Researcher: The target is MORN repeat-containing protein from Myxococcaceae, and the sequence may be one domain of it. The binder is a nanobody, and residues are numbered sequentially along each chain shown.
Target: MKRVPRGELSYDADDGLTYFEGEPFTGIARGEFIDGTLESEAEFREGLLWGHSRAWHGNGALAEEADYFQDVKHGVSREWSPEGVLQEETECEYGIVLSKRKWDEKGTLVEEYRLKETDSAYERLLQSRKVYGPSSA
Starting binder, the first reference: QVQLVESGGGLVQAGGSLRLSCAASGSISNVIEMGWYRQAPGKERELVAAIYISGGRTYYADSVKGRFTISRDNAKNTVYLQMNSLKPEDTAVYYCAAFEDGGILEYWGQGTQVTVSS

This is the structural model for those sequences.
Amino acid sequence: MKRVPRGELSYDADDGLTYFEGEPFTGIARGEFIDGTLESEAEFREGLLWGHSRAWHGNGALAEEADYFQDVKHGVSREWSPEGVLQEETECEYGIVLSKRKWDEKGTLVEEYRLKETDSAYERLLQSRKVYGPSSA
Amino acid sequence: QVQLVESGGGLVQAGGSLRLSCAASGSISNVIEMGWYRQAPGKERELVAAIYISGGRTYYADSVKGRFTISRDNAKNTVYLQMNSLKPEDTAVYYCAAFEDGGILEYWGQGTQVTVSS
């Protein structure tokens, strides 16, 4: 699996793909802080975010973790403070948020969202499942 | 914030064609999906077609498959709806929409009237 510095990748706004040396990138993009320590890792397939992503704070603590399907979040994502306190947890399917919870620095739940069948996003979720889900073949 | 400007609506005979355009501007870097919805008088707004910004994947309501095509001009940040073989039941106000934050944030245009006469 190819590991490439993020600064060597280029994003083409015309087709929405990320390239390495003129080709749609497949591999792991690695970002570093100025001191060379790991800032981020993201898995790409054919120029799109696809697979696992992680990012770290400057102090080395995990800052973010997410799963992607073809450039959109698909699975559970989480964000943490530099002190390791969970601040946000989001569940997505094909880029559509099913649920989201946010906590303050003391770990108190301060926001909660859940997709309802009456939301416009629910219709889009159903269509995305129809097109991209396991039964779409 | 995202601003959406629709154009291309009008009056057309059944069997005819129209092309709708939606130009997006503002803070669009976080928009993940754009699409077209329509609302006829006395009916709920319904999805017509949508396109993902990355990768260009599309989906359509069953009632328009094979007749309507959504596409995107990446350089102009513009989404189009080519509507062919129009029917009187396609008569509606057509709205462009853009979505970010996993669909939690929605932006809507003012709408453009499409009227299909028999």
């Amino acid at each position: 699996m190819k590991r490439v510095p993020r600064g060597e990748l280029s994003y083409d706004a015309d087709d929405g793909l990320t390239y390495f040396e003129g080709e749609p990138f497949t591999g792991i993009a690695r970002g570093e802080f100025i001191d060379g320590t790991l800032e981020s890792e993201a898995e790409f397939r054919e120029g799109l975010l696809w697979g696992h992503s992680r990012a770290w704070h400057g102090n080395g603590a995990l800052a973010e973790e997410a799963d992607y399907f073809q450039d959109v979040k698909h699975g559970v994502s989480r964000e943490w403070s530099p002190e390791g306190v969970l601040q946000e947890e989001t569940e997505c399917e094909y880029g559509i948020v099913l649920s989201k919870r946010k906590w303050d620095e003391k770990g108190t739940l301060v926001e909660e969202y859940r997709l309802k069948e009456t939301d416009s996003a629910y219709e889009r979720l159903l269509q995305s499942r129809k097109v991209y889900g396991p039964s779409s073949a | 914030q995202v601003q959406l400007v629709e154009s291309g609506g009008g009056l057309v005979q059944a069997g005819g064609s129209l092309r709708l355009s939606c130009a997006a501007s503002g803070s669009i870097s976080n928009v993940i999906e754009m699409g077209w919805y329509r609302q006829a008088p006395g009916k709920e707004r319904e999805l017509v077609a949508a396109i993902y910004i990355s990768g260009g994947r599309t989906y359509y309501a069953d009632s328009v498959k094979g007749r309507f095509t959504i596409s995107r001009d990446n350089a102009k940040n513009t989404v189009y709806l080519q509507m062919n073989s129009l029917k009187p039941e396609d008569t509606a106000v057509y709205y462009c929409a853009a979505f970010e934050d996993g669909g939690i944030l929605e932006y809507w245009g003012q709408g453009t009237q499409v009227t299909v006469s028999s």
Nothing here has been measured at the bench: the structures, and every effect on binding, are a model's predictions.

Researcher: What consequence do G to R at position 55, in CDR2, and G to K at position 102, in CDR3, have for binding to the target?

Modeller: Binding is predicted to become weaker, so the reference stays. The binder's G55 only brushes the target's D15 and L48, while G102 joins its backbone to that of the target's V97 by a hydrogen bond. The model cannot place either new side chain with confidence. Perhaps a long lysine is too bulky where glycine sits so close to the target, but the pair is not separated.

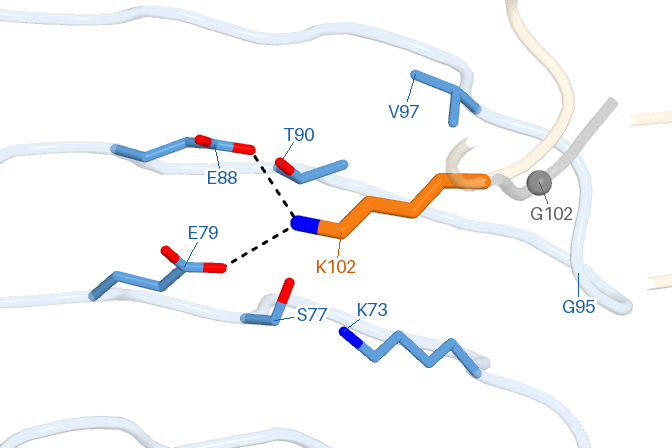
G to K at position 102, near target residues K73, G95 and V97, with the old side chain gray, the new one orange and the target blue. Each close-up shows one of several predicted models, with close polar atoms joined by dashes; a bond that most other predictions lack is treated as absent in the text.

Researcher: Would D to N at position 101 and I to S at position 104, both in CDR3, hurt how this binder sticks to the target?

Modeller: No, they should help, and by a large margin in the prediction. D101 forms a salt bridge with the target's K100; N101 instead hydrogen-bonds to the backbone of D71 and K73 and packs against V72 and K73. I104 gives up its packing on V97 and Y113, and S104 makes only slight contact. The whole pose shifts, and I32 now packs on V72. Losing a negative charge may make it easier to sit beside D71. Both replacements enter the reference.

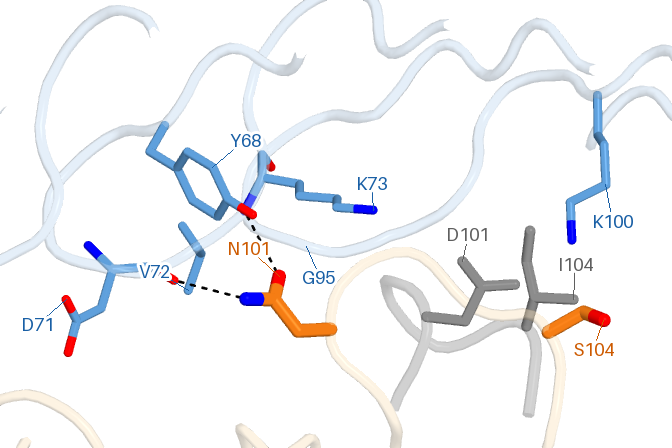
D to N at position 101 and I to S at position 104, with the old binder laid onto the new pose, near target residues D71, V72, K73 and K100.

Researcher: Would you expect I to Y at position 32, in CDR1, and R to M at position 57, in CDR2, to help this binder engage the target?

Modeller: No, they should hinder engagement, according to the model. Y32 keeps the packing of I32 on the target's V72 and G95 and adds a hydrogen bond to R124. M57 keeps the packing of R57 on V131 and Y132 but loses its hydrogen bond to Q70, since methionine's side chain is uncharged and a poor hydrogen-bonder. That loss may contribute, though the two changes came together. The reference is unchanged.

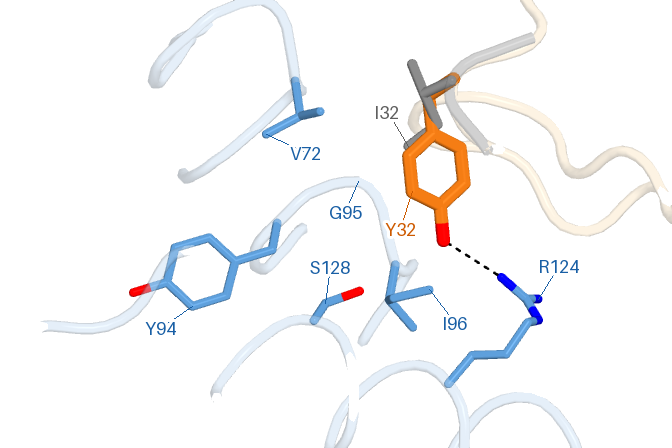
I to Y at position 32, near target residues V72, G95 and R124.

Researcher: Do Y to F at position 52 and Y to R at position 59, both in CDR2, leave binding unchanged?

Modeller: No, predicted binding goes down, and neither is kept. Y52 packs on the target's V131 and Y132; F52 packs on V72 and Y132. Y59 packs on Q127 and V131, whereas R59 only hydrogen-bonds to Q127. Elsewhere, the salt bridge between the binder's E33 and the target's R124 disappears. A likely problem is that R59 adds positive charge to a patch already holding R124 and K130.

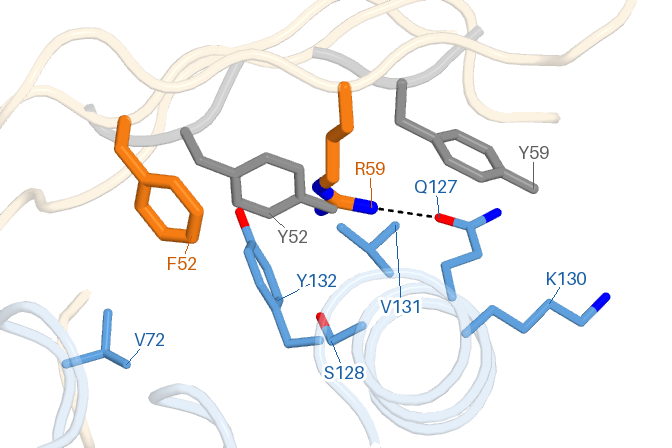
Y to F at position 52 and Y to R at position 59, near target residues V72, Q127, K130 and Y132.

Researcher: Relative to the reference, would F to I at position 99 and G to E at position 102, both in CDR3, be expected to raise or lower binding?

Modeller: Lower it, most likely, and by a lot. F99 packs on the target's R124, and G102 now pairs backbone to backbone with G95. With both replaced, the model settles on no reliable placement. Isoleucine lacks the flat aromatic ring that suits a charged arginine, which may matter, but the glutamate could be equally to blame. The reference holds.

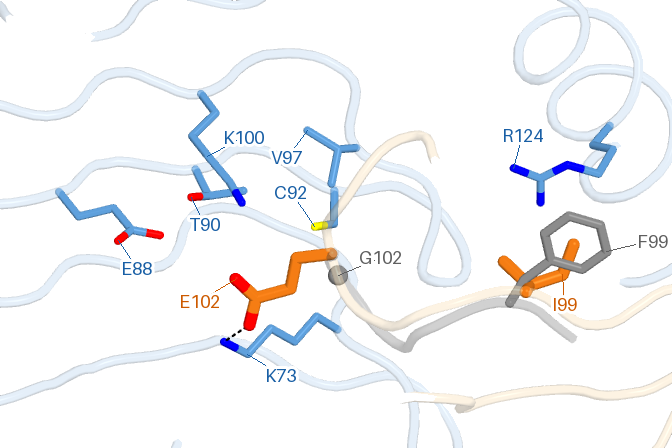
F to I at position 99 and G to E at position 102, near target residues V97, K100 and R124.

Researcher: Do Y to T at position 52, in CDR2, and N to Y at position 101, in CDR3, improve binding to the target?

Modeller: No, they make predicted binding much worse, and the reference keeps Y52 and N101. Y52 packs on the target's V131 and Y132, and N101 holds the backbone of D71 and K73. The new residues have no trustworthy pose. Threonine offers less surface for packing, and tyrosine may be too large for asparagine's place; either could explain the drop.

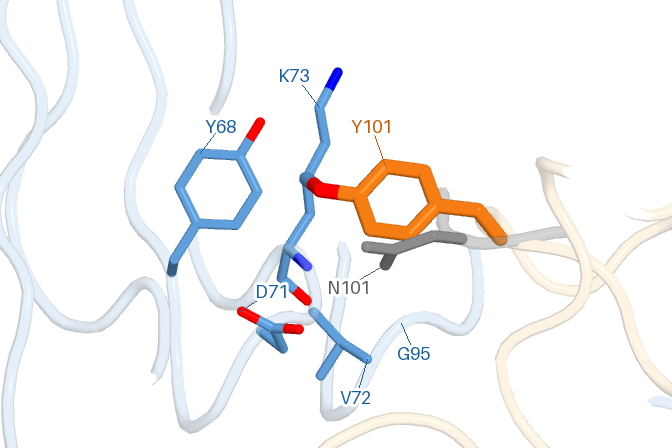
N to Y at position 101, near target residues D71, V72 and K73.

Researcher: What consequence do R to V at position 57, in CDR2, and F to S at position 99, in CDR3, have for binding?

Modeller: Binding is predicted to become much weaker. V57 still packs on the target's V131 and Y132 but loses the hydrogen bond R57 makes to Q70. S99 trades the packing of F99 on R124 for a hydrogen bond to that same residue. The binder's Y37 gains packing on S120 and R124, evidently not enough to compensate. Small, polar serine probably cannot replace the phenylalanine ring. Neither change is carried forward.

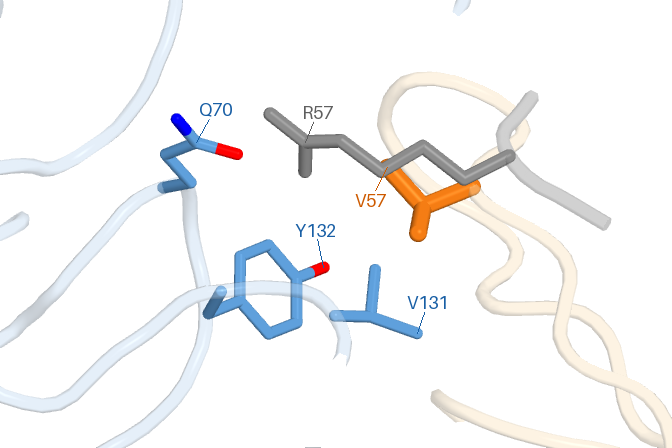
R to V at position 57, near target residues Q70, V131 and Y132.

Researcher: Would Y to F at position 52, in CDR2, and E to T at position 106, in CDR3, hurt how the binder sticks?

Modeller: Yes, they're predicted to hurt badly, so the reference stands. F52 keeps Y132 but not V131. E106 merely grazes the target's S120, and T106 has no lasting contact. The pose shifts, and S54 loses its hydrogen bond to the backbone of Q70. The contacts don't reveal which replacement sets this off.

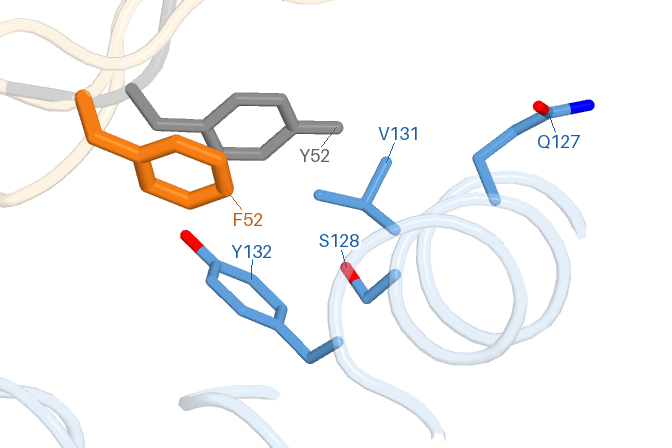
Y to F at position 52, near target residues Q127, S128, V131 and Y132.

Researcher: Would you expect R to H at position 57, in CDR2, and G to P at position 102, in CDR3, to help engagement?

Modeller: No, they should hinder it severely in the model's view. R57 hydrogen-bonds to the target's Q70 and packs on V131 and Y132, and G102 makes its backbone pairing with G95. Neither replacement can be placed confidently. Proline is bulkier and stiffer than glycine, a plausible source of trouble, but histidine's share is unknown. Both are dropped.

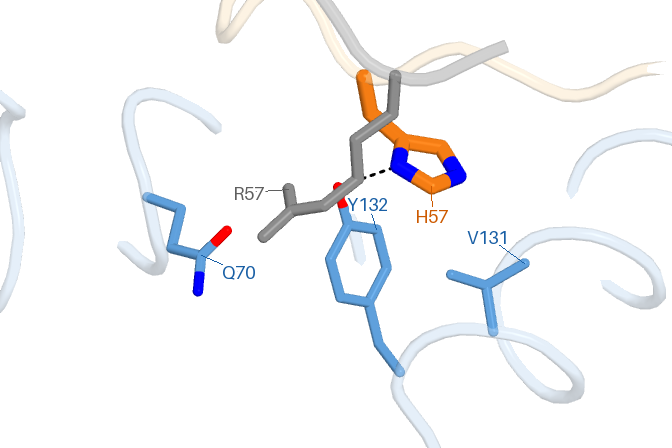
R to H at position 57, near target residues Q70, V131 and Y132.

Researcher: Do Y to F at position 52 and E to I at position 106 leave binding unchanged?

Modeller: No, predicted binding goes down sharply. F52 finds no stable partner on the target, where Y52 packs on V131 and Y132. I106 touches S120 and A121 only lightly, much as E106 touches S120. The binder shifts again, with I32 leaving G95 and R57 leaving V131. The lost packing fits the result without identifying its cause. The reference remains as it was.

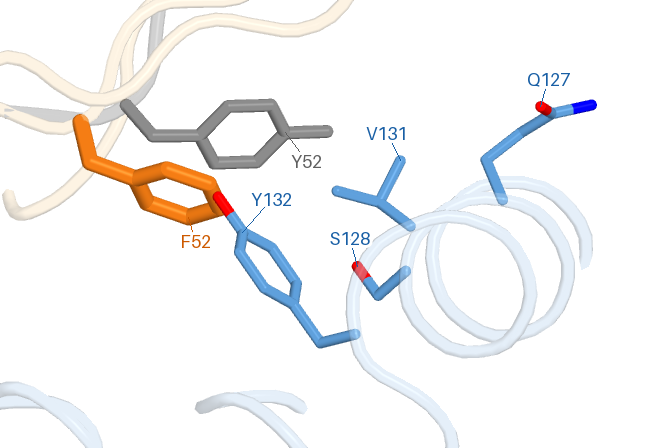
Y to F at position 52, this time alongside E to I at position 106, near target residues S128, V131 and Y132.

Researcher: Relative to the reference, would S to R at position 54 and G to V at position 55, neighbours in CDR2, raise or lower binding?

Modeller: Raise it, most likely, by a clear step. S54 packs on the target's D71 and hydrogen-bonds to the backbone of Q70; R54 still packs on D71 and now forms a salt bridge with it. G55 has no steady contact, while V55 packs on Q70 and Y132. R57 loses its contacts with those two residues. Opposite charges at R54 and D71 probably help, though V55 may share the credit. Both join the reference.

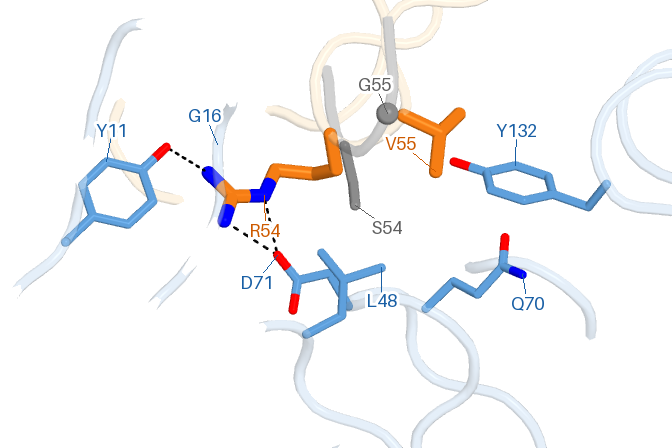
S to R at position 54 and G to V at position 55, near target residues Q70, D71 and Y132.

Researcher: Do G to E at position 103 and S to I at position 104, both in CDR3, improve binding? The second restores the starting residue.

Modeller: Yes, the prediction is plainly better, and both are adopted. G103 sits lightly against the target's G95 and V97; E103 makes a salt bridge with K100. S104 barely reaches K100, while I104 packs on V97 and Y113. Paired opposite charges and restored greasy packing are both likely contributors, but they arrive together.

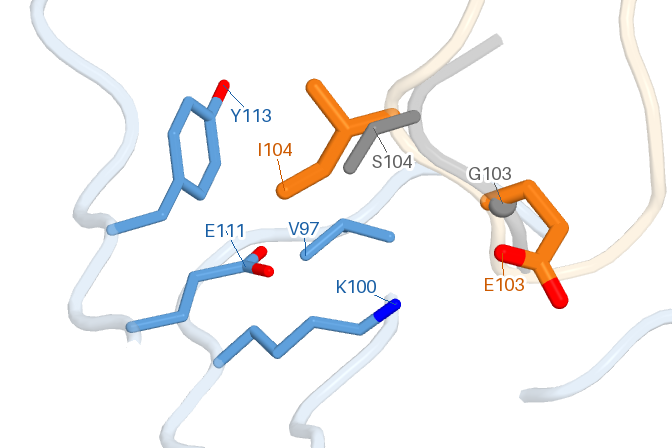
G to E at position 103 and S to I at position 104, near target residues V97, K100 and Y113.

Researcher: What consequence do E to L at position 33, in CDR1, and V to P at position 55, in CDR2, have for binding?

Modeller: Binding is predicted to become weaker, and the reference keeps E33 and V55. E33 forms a salt bridge with the target's R124, which uncharged L33 cannot do. V55 packs on Q70 and Y132, but P55 has no firm contact. Y52 gains a hydrogen bond to S128. The lost charge pairing is a reasonable suspect, alongside the lost packing.

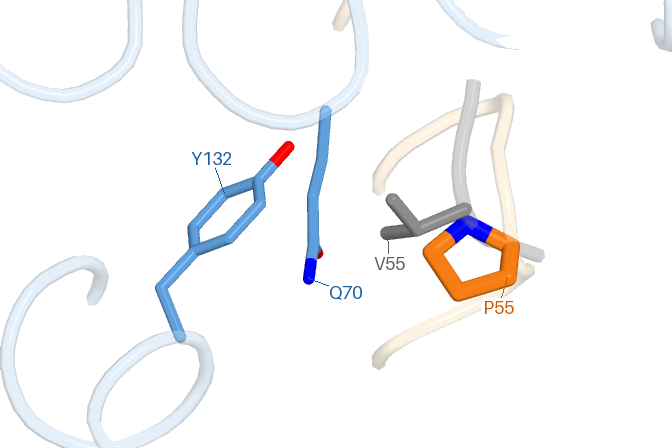
V to P at position 55, near target residues Q70 and Y132.

Researcher: Would Y to N at position 52 and Y to R at position 59, both in CDR2, hurt how the binder sticks?

Modeller: Yes, they're predicted to hurt a great deal. Y52 packs on the target's V131 and Y132, and Y59 on Q127, K130 and V131; N52 and R59 keep only glancing contacts. V55 also loses its packing. E106 gains a salt bridge with R124, but the prediction still falls. R59 again brings positive charge near R124 and K130, which probably counts against it. The reference stays put.

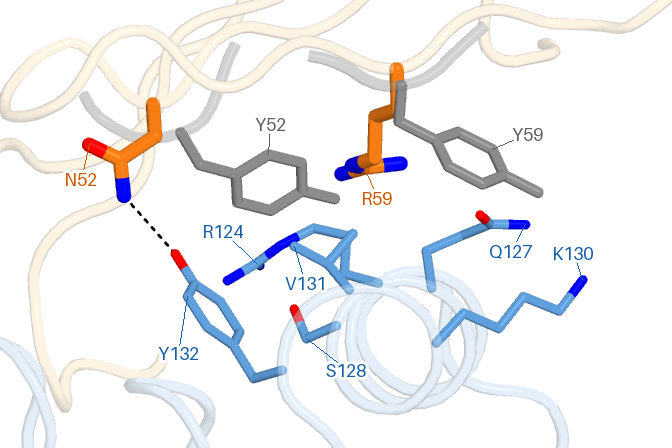
Y to N at position 52 and Y to R at position 59, near target residues R124, Q127, K130 and V131.

Researcher: Would you expect V to L at position 55, in CDR2, and G to K at position 102, in CDR3, to help engagement?

Modeller: No, they should hinder it strongly, by the model's reckoning. V55 packs on the target's Q70 and Y132, and G102 pairs its backbone with G95. No dependable pose emerges for the new pair. Lysine's bulk in glycine's place is one possible reason; leucine's effect can't be judged separately. Neither is retained.

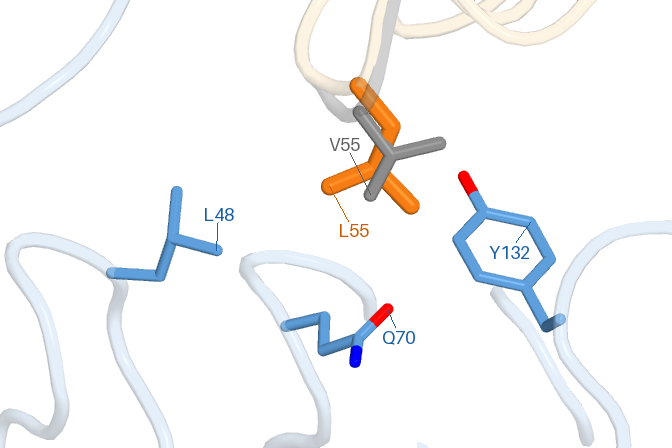
V to L at position 55, with the variant laid onto the earlier design's pose, near target residues L48, Q70 and Y132.

Researcher: Do Y to E at position 52 and V to R at position 55, both in CDR2, leave binding unchanged?

Modeller: No, predicted binding goes down steeply. E52 replaces packing on the target's V131 and Y132 with a hydrogen bond to Y132. R55 packs on Y132 and hydrogen-bonds to it, but leaves Q70. R54 gains contacts with Y11, while R57 and N74 lose hydrogen bonds to the backbone of V131 and D14. Charged side chains may suit this packing surface poorly. The reference is kept.

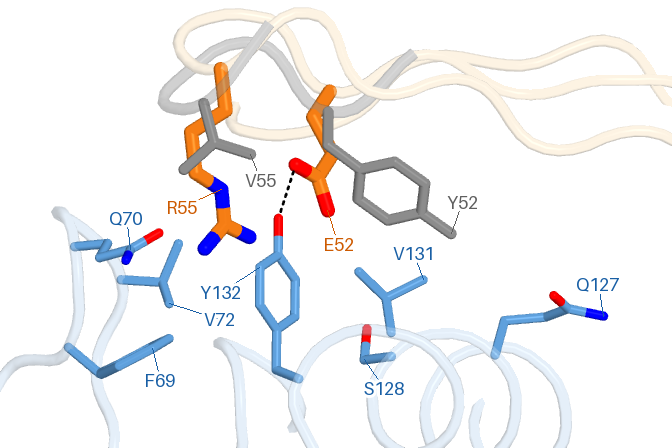
Y to E at position 52 and V to R at position 55, near target residues Q70, V131 and Y132.

Researcher: Relative to the reference, would Y to I at position 52, in CDR2, and N to A at position 101, in CDR3, raise or lower binding?

Modeller: Lower it, most likely, and heavily. I52 still packs on the target's V131 and Y132. A101, however, loses the hydrogen bonds N101 makes to the backbone of D71 and K73, along with its packing on V72 and K73. The pose shifts and V55 loses its contacts. Alanine's small, nonpolar side chain cannot make those bonds, a likely part of the cost. The reference is not altered.

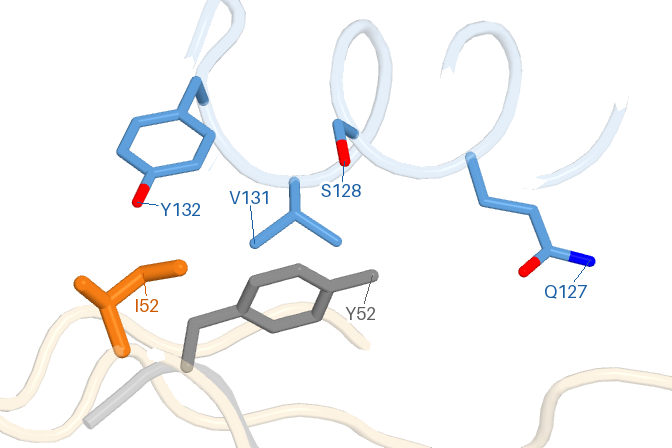
Y to I at position 52, near target residues Q127, S128, V131 and Y132.

Researcher: Do G to Y at position 102 and E to Y at position 103, both in CDR3, improve binding?

Modeller: No, they make predicted binding far worse. G102 pairs its backbone with the target's G95, and E103 has its salt bridge with K100. The model finds no convincing pose for the two tyrosines. Y102 may be too bulky, and Y103 lacks the negative charge that pairs with K100. Both are rejected.

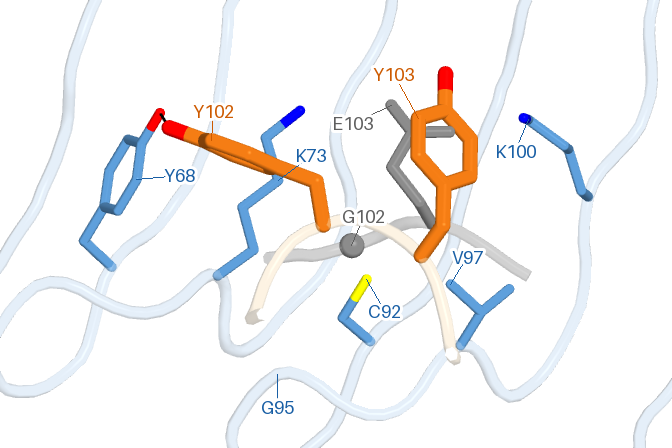
G to Y at position 102 and E to Y at position 103, near target residues G95, V97 and K100.

Researcher: Which design is best overall, and what does this target want from a binder?

Modeller: The best is the last reference, predicted to bind far better than the start. It differs by R54, V55, N101 and E103; I104 is back to its starting identity.
Final binder: QVQLVESGGGLVQAGGSLRLSCAASGSISNVIEMGWYRQAPGKERELVAAIYIRVGRTYYADSVKGRFTISRDNAKNTVYLQMNSLKPEDTAVYYCAAFENGEILEYWGQGTQVTVSS

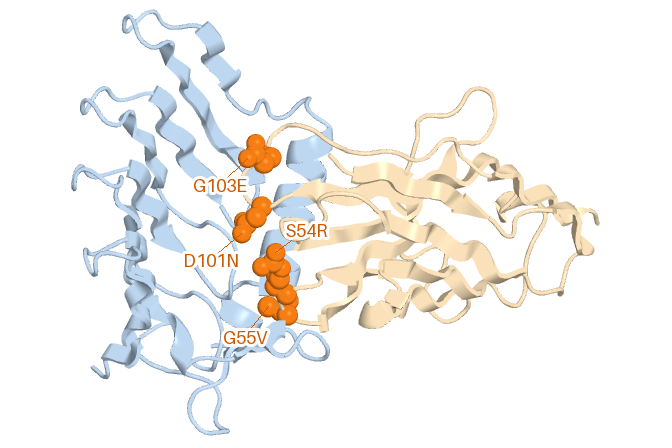
The whole final complex, target pale blue and binder pale orange, with side chains that differ from the start as orange spheres.

Modeller: The predictions favor matching charges across the interface: R54 facing the target's D71, E103 facing K100, and E33 facing R124. Between them, N101 suits the backbone of D71 and K73; tyrosine and alanine there each came with a large predicted loss. Nonpolar V55 and I104 suit Q70 with Y132, and V97 with Y113, respectively.

At position 52, tyrosine is the safest choice: every substitute tried fared worse, even phenylalanine, which keeps the ring, though each had a partner change. F99 looks valuable against R124, and R57 is better left alone. Y59 should not become arginine beside K130 and R124. G102 is best kept as glycine, since lysine, glutamate, proline and tyrosine all coincided with losses, again never tested alone. Finally, a new contact is no guarantee: several variants gained hydrogen bonds or salt bridges and were still predicted to bind less well.